Client: The target is the sulfurtransferase complex subunit TusD from Gammaproteobacteria: MRFALLVTAAPDQEAAFLAWRFADAALAEGHEIVRVFFAGAGVAHGNLLSTPPRDETPLTARWQRLQEEHDIELVVCVAAALRRGVVDDLNARSWELPAANLAVGFLISGLGQLAEAQLEADRLVTFPG

The starting nanobody, numbered sequentially, is: QVQLVETGGGLVQAGGSLRLSCAASGNLDGLLSQGWYRQAPGKQRELVAAISADGNTVYADSVQGRFTISRDNAKNAVYLQMNSLTPEDTAVYFCNALLQPDPGSGILTSYWGQGTQVTVSS

Predicted structure:
């Protein structure tokens, strides 16, 4: 079965960990995760500077590992990302910012990737904050 | 439940224009996006244009600059203005709505219309 995920929970919220657990378990069972959308507070998953205390799960790194191993498209919503200070090289130059902080394996995109997911996935599942 | 009804399809000469309409009825609470998709004979259904609940738009590369999606919230209607049509635009066009589930559901729901035929002759 092919899944697409919408994650609006912030990395420090329980639903964010559940989203990663769902993806990891689905892949272990032979399903596919076509695309994961991080929107709202969830865009923080794409911030390479997200460094939780040692006793918390480093979800950015967990998602990066899944992306490397399973060809998962990790998408950070452009509007929410810019509003929350998550920027790629293109946006950093366009807004004349001193640096970009998008973690490797994530991409900034928007509505088109969500609209395409309706054709590519069998189930769309949401993990709200 | 949401029901989507497309109108405005038909036969048109190359270089011509058509305007498609999609009327939505039912409960639209949690609407994330609406859009137009098309399927030509022997091809897979593809995105043509989408509009978010906030009014942001996106277009397929093949229609950029020729097609315009818009929404009339008072009428719960979505439109596709198609200009400079070519025979490669010939397809069945489908209206779509994507809703966020209520708080008790973890599944987003896609609704589709029955489709309207657009035929562009040379």
């Amino acid at each position: 079965m092919r899944f697409a995920l919408l994650v609006t929970a912030a990395p420090d919220q329980e639903a964010a960990f559940l989203a990663w657990r769902f993806a990891d378990a689905a892949l272990a069972e032979g399903h596919e995760i076509v695309r994961v959308f991080f929107a709202g507070a969830g865009v923080a998953h794409g911030n390479l500077l997200s460094t939780p205390p040692r006793d918390e799960t480093p979800l950015t790194a967990r998602w990066q590992r899944l992306q490397e191993e399973h060809d998962i498209e990790l998408v950070v919503c452009v509007a929410a990302a810019l509003r929350r200070g998550v920027v790629d090289d293109l946006n950093a130059r366009s807004w004349e910012l001193p640096a970009a902080n998008l973690a490797v394996g994530f991409l900034i995109s928007g509505l088109g990737q969500l609209a395409e997911a309706q054709l590519e996935a069998d189930r769309l599942v949401t993990f709200p904050g | 439940q949401v029901q989507l009804v497309e109108t405005g399809g038909g036969l048109v000469q190359a270089g011509g224009s058509l305007r498609l309409s999609c009327a939505a009825s039912g409960n639209l609470d949690g609407l994330l996006s609406q859009g137009w998709y098309r399927q030509a004979p022997g091809k897979q259904r593809e995105l043509v244009a989408a509009i978010s609940a906030d009014g942001n738009t996106v277009y397929a590369d093949s229609v950029q600059g020729r097609f315009t999606i818009s929404r009339d919230n008072a009428k719960n209607a979505v439109y596709l203005q198609m200009n400079s049509l070519t025979p490669e635009d010939t397809a069945v066009y489908f209206c779509n709505a994507l809703l966020q589930p209520d708080p008790g559901s973890g599944i987003l729901t896609s609704y589709w219309g029955q489709g309207t035929q657009v035929t562009v002759s040379s």

Consultant: All structures and effects on binding here are computed predictions, not laboratory measurements.

Client: The first candidate is p.Ile107Glu in the binder's CDR3, where isoleucine only grazes target Leu124. What happens?

Consultant: Computed binding goes down, so the starting design remains the baseline, the best so far. Glu107 forms a salt bridge with target Arg123, but that may not repay the cost of drawing a charge out of water.

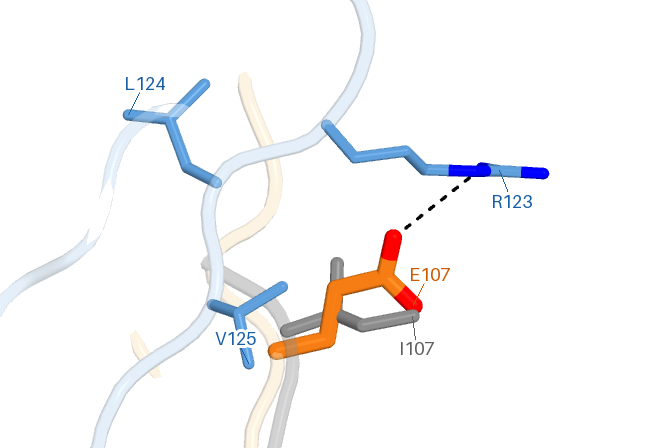
The p.Ile107Glu site beside target Arg123, Leu124 and Val125, with the old side chain gray, the new one orange and target residues blue. Throughout, dashed lines are the polar contacts of just the one model drawn; the description keeps to bonds found in a majority of the models.

Client: What about p.Asn96Lys? This CDR3 asparagine hydrogen-bonds to target Gln118.

Consultant: Computed binding goes down sharply, and the complex cannot be placed reliably. A long, charged lysine may not fit where the small amide sits.

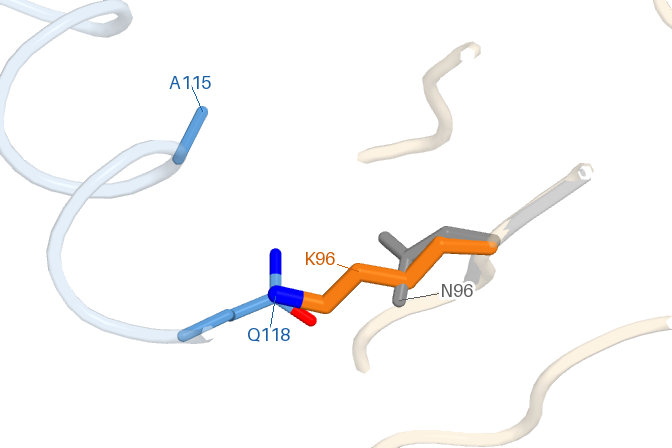
The p.Asn96Lys variant laid onto the earlier design's pose, near target Ala115 and Gln118.

Client: Suppose we combine p.Thr57Arg and p.Leu108Phe. Thr57 in CDR2 brushes target Leu111. Leu108 in CDR3 rests against target Leu6, Leu124 and Thr126, and shares a backbone hydrogen bond with Leu124.

Consultant: Together they send computed binding far down, with no trustworthy pose. Phenylalanine might crowd the site, but the two effects cannot be separated.

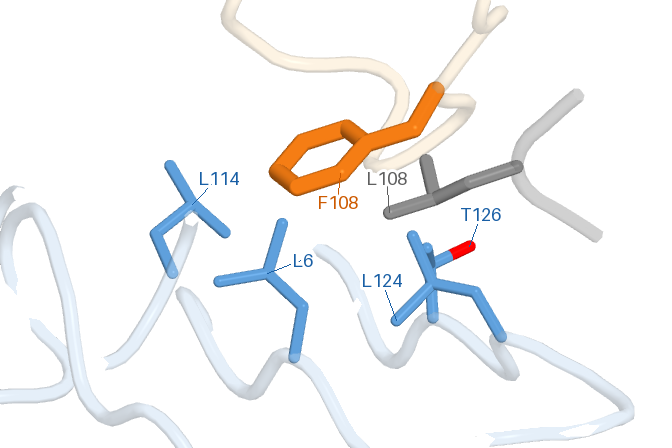
The p.Leu108Phe site with target Leu6, Leu114, Leu124 and Thr126.

Client: And p.Ser33Leu in CDR1, where serine hardly reaches target Leu111 and Gln118?

Consultant: Computed binding goes up sharply, making this the baseline. Leu33 nestles against Leu111, Leu114 and Ala115 on the target's helix, although binder Ala50 loses contact with Leu111. Leucine probably buries a hydrophobic patch that serine is too small and polar to cover.

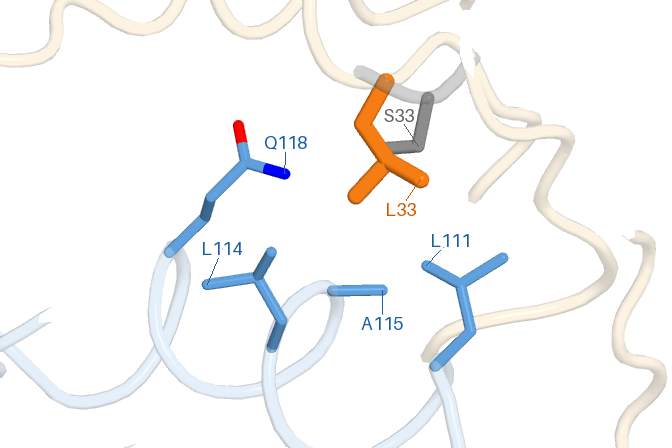
The p.Ser33Leu site with target Leu111, Leu114, Ala115 and Gln118.

Client: How does p.Asn96Val fare, replacing the asparagine bonded to target Gln118?

Consultant: Down goes computed binding, by a large margin, and the pose is uncertain. Valine is compact, but its side chain cannot hydrogen-bond, which plausibly matters here.

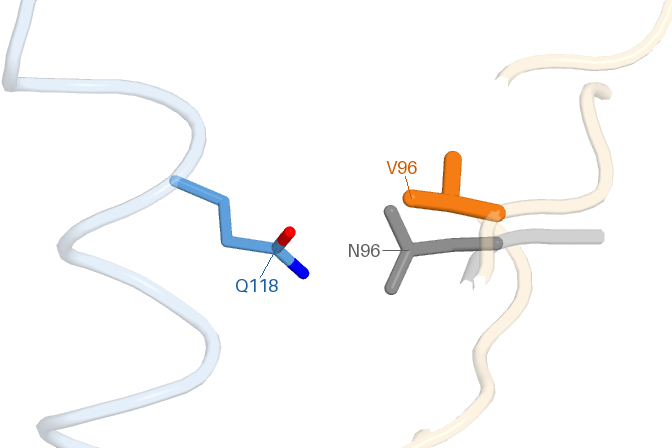
The p.Asn96Val site beside target Gln118.

Client: What does p.Ile107Glu do with Leu33 present? The isoleucine still just skims target Leu124.

Consultant: Computed binding holds about level, so Ile107 stays. The salt bridge to target Arg123 appears again, yet helps in neither background. The contacts don't explain why the two outcomes differ.

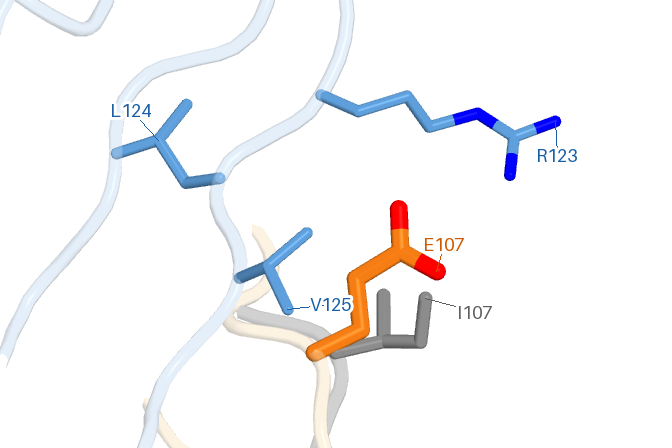
The p.Ile107Glu site with target Arg123, Leu124 and Val125.

Client: Consider p.Gly106Leu in CDR3. The glycine makes a backbone hydrogen bond with target Thr126.

Consultant: Computed binding goes up, and Leu106 joins the baseline. The backbone bond survives, while the new side chain lies against target Val125 and Phe127. It likely adds hydrophobic burial along a strand that the loop already pairs with.

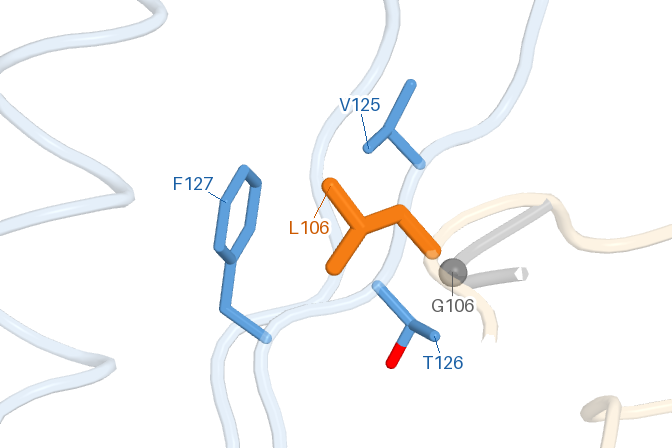
The p.Gly106Leu site with target Val125, Thr126 and Phe127.

Client: What of p.Leu108Arg? That leucine touches target Leu6, Leu124 and Thr126, with its backbone bonded to Leu124.

Consultant: Computed binding goes down steeply. Arg108 only brushes target Asp122 and Arg123. Binder Leu106 also loses its backbone bond to Thr126, and binder Ile107 its packing against Arg123. A charge seems unsuited to this hydrophobic site and apparently unseats the neighboring loop.

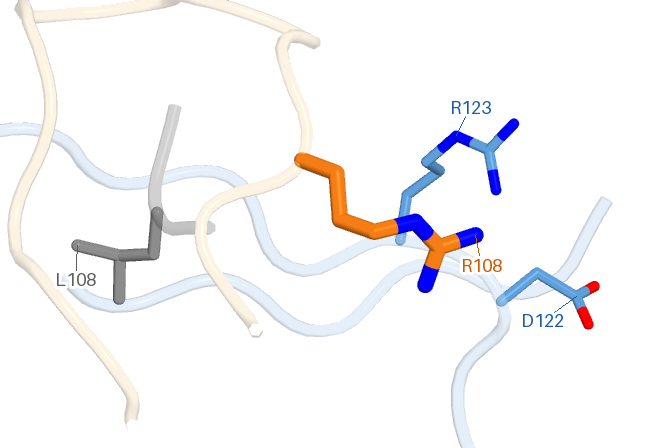
The p.Leu108Arg site near target Asp122 and Arg123, with the old binder laid onto the new pose.

Client: And p.Asn56Asp in CDR2, where asparagine scarcely meets target Leu111?

Consultant: Computed binding is essentially unchanged, as is the baseline. Aspartate makes the same glancing contact, suggesting that the position is peripheral enough to tolerate a charge.

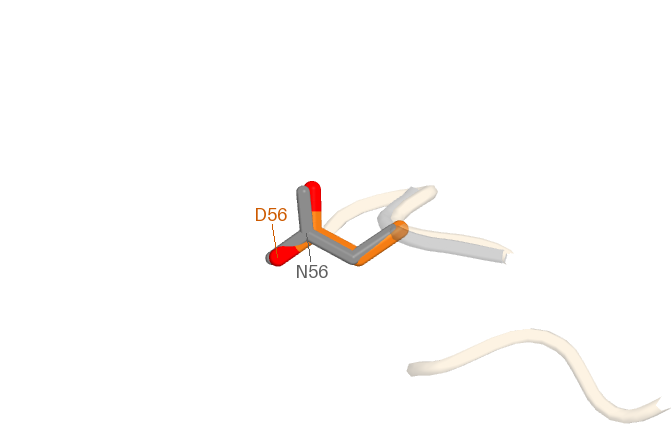
The p.Asn56Asp site, with no target residue close enough to draw.

Client: Take p.Asn96His with p.Leu98Ile. Asn96 hydrogen-bonds to target Gln118, and Leu98 in CDR3 contacts target Leu114, Gln118 and Leu124.

Consultant: This candidate takes computed binding far down. His96 keeps the hydrogen bond and presses against Gln118. Ile98 touches only Gln118, and binder Leu106 loses target Val125. Isoleucine's branching may limit its reach, but this pair alone cannot assign blame.

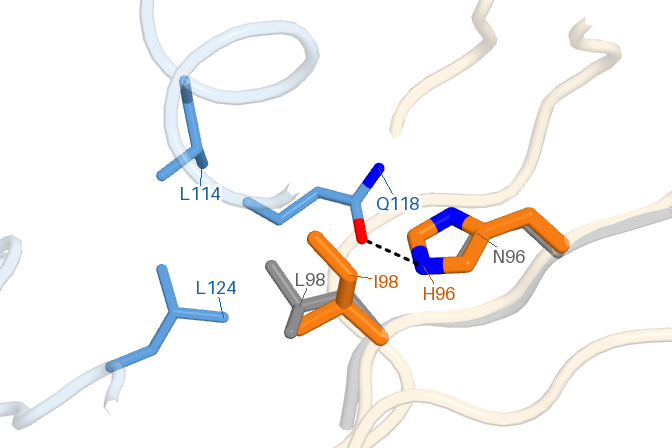
The p.Leu98Ile and p.Asn96His sites with target Leu114, Gln118 and Leu124.

Client: Then what about p.Asn96His alone, at that same hydrogen bond to target Gln118?

Consultant: Computed binding again goes down sharply, so histidine could account for the previous loss. It still bonds to and packs against Gln118, but binder Leu33 loses target Leu114. With lysine and valine, this suggests the position needs both small size and hydrogen bonding.

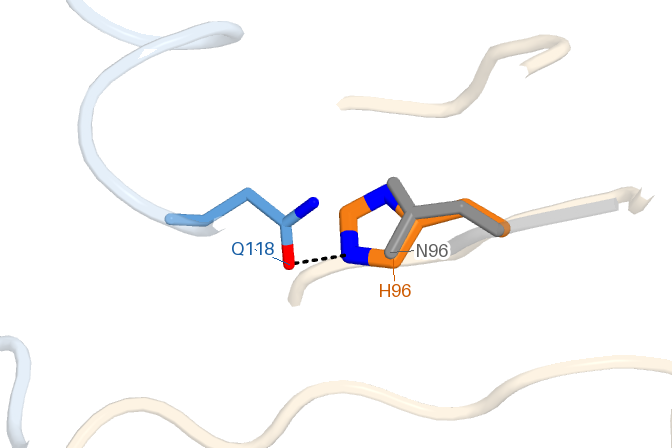
The p.Asn96His site beside target Gln118.

Client: Does p.Pro103Leu matter? This CDR3 proline has no lasting contact with the target.

Consultant: Computed binding stays about the same, and the baseline keeps proline. Leucine finds no stable partner either. Binder Leu106 loses its packing against target Val125 and Phe127, and binder Ile107 against Arg123; the contacts leave unexplained why this costs so little.

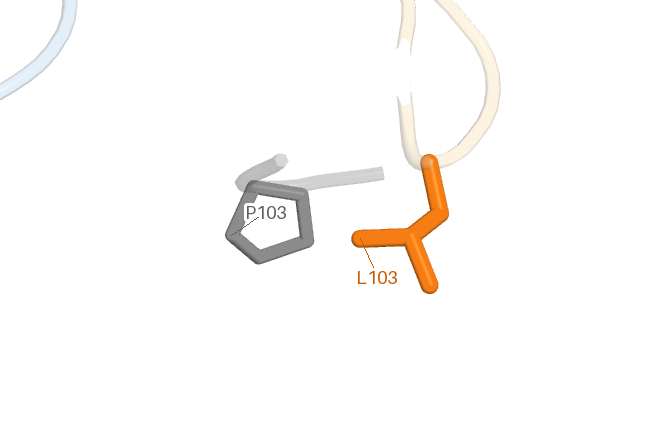
The p.Pro103Leu site, with the old binder laid onto the new pose and no target residue close enough to draw.

Client: What happens with p.Leu98Asn, where leucine sits against target Leu114, Gln118 and Leu124?

Consultant: Computed binding goes down a long way. Asn98 hydrogen-bonds to Gln118 but leaves both leucines. Binder Trp112 gains contact with Gln118, while binder Leu108 loses target Leu6. The polar bond probably cannot replace the lost hydrophobic packing.

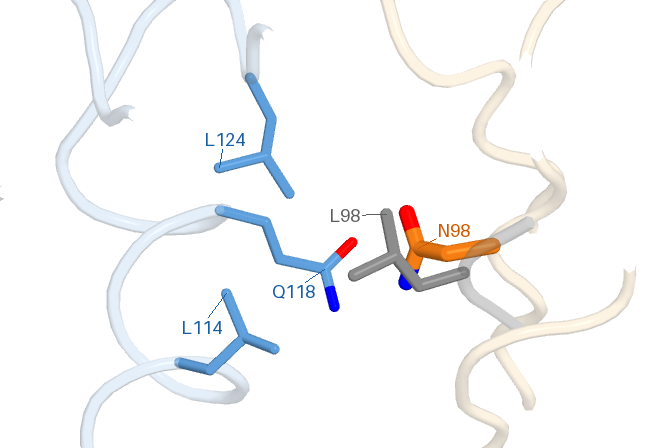
The p.Leu98Asn site with target Leu114, Gln118 and Leu124.

Client: How about p.Leu32Ile plus p.Gln100Arg? Leu32 in CDR1 grazes target Leu6, and Gln100 in CDR3 leans on target Thr126.

Consultant: With this pair computed binding goes up, and both enter the baseline. Ile32 packs against Leu6, and Arg100 reaches target Pro128 as well as Thr126, though binder Leu33 loses target Leu111. Broader packing may explain the gain, but neither substitution can be credited alone.

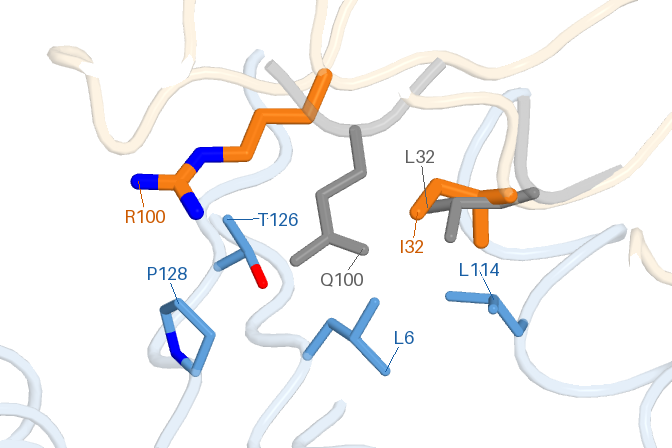
The p.Gln100Arg and p.Leu32Ile sites with target Leu6, Leu114, Thr126 and Pro128.

Client: And p.Ser52Tyr with p.Leu106Val? Ser52 in CDR2 touches target Leu111. Leu106 covers target Val125 and Phe127, with a backbone bond to Thr126.

Consultant: Computed binding goes down, so neither is kept. Tyr52 packs against Leu111 and hydrogen-bonds to its backbone, and binder Asn56 gains contact there too. Val106 retains Val125 and the backbone bond but misses Phe127, while binder Ile32 and Leu108 both lose target Leu6. Those losses may outweigh the gains, and either substitution could be responsible.

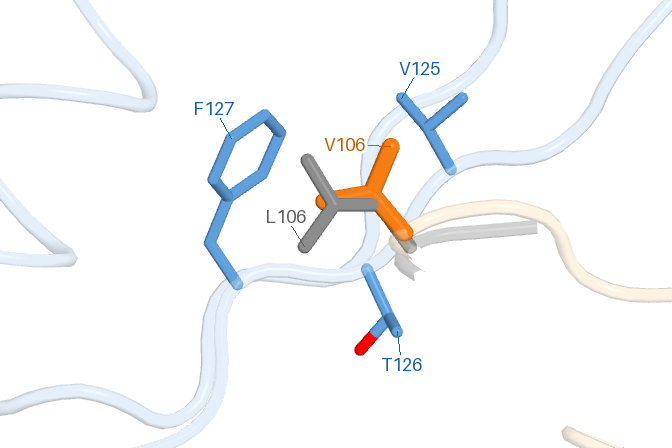
The p.Leu106Val site with target Val125, Thr126 and Phe127.

Client: Which design comes out best overall?

Consultant: The one carrying p.Leu32Ile, p.Ser33Leu, p.Gln100Arg and p.Gly106Leu. Its computed binding is far above the start, and its interface is confidently predicted: QVQLVETGGGLVQAGGSLRLSCAASGNLDGLILQGWYRQAPGKQRELVAAISADGNTVYADSVQGRFTISRDNAKNAVYLQMNSLTPEDTAVYFCNALLRPDPGSLILTSYWGQGTQVTVSS

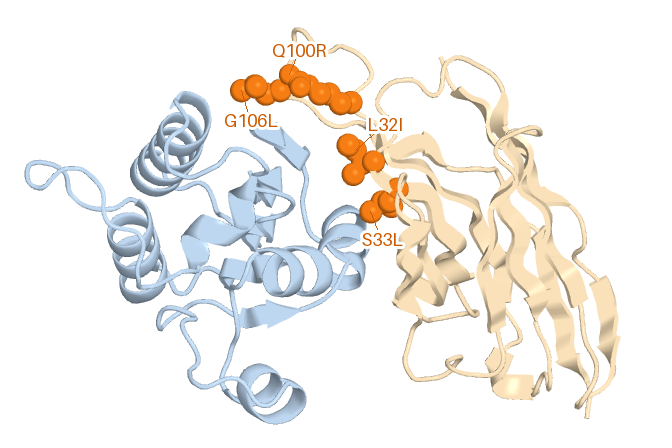
The whole final complex, with the target pale blue, the binder pale orange and side chains that differ from the start as orange spheres.

Client: What does this target want from a binder?

Consultant: The predictions favor hydrophobic coverage of its helix and neighboring strands, around a polar anchor at target Gln118. Binder Tyr37, Asn96 and Ser110 hydrogen-bond to that anchor, and position 96 does best with its small amide. Binder Leu33 and Leu98 cover the helix around target Leu114, supported by Arg45, Leu47, Ser52, Val58 and Trp112 along the same helix.

On the strands, the predictions favor leucines at binder positions 106 and 108, with backbone bonds to target Thr126 and Leu124. Binder Ile32 and Arg100, favored as a pair, extend coverage to target Leu6 and Pro128.

They argue against lysine, valine or histidine at binder position 96, asparagine at 98 and arginine at 108. An added salt bridge or hydrogen bond does not by itself raise predicted binding, especially when it costs hydrophobic packing.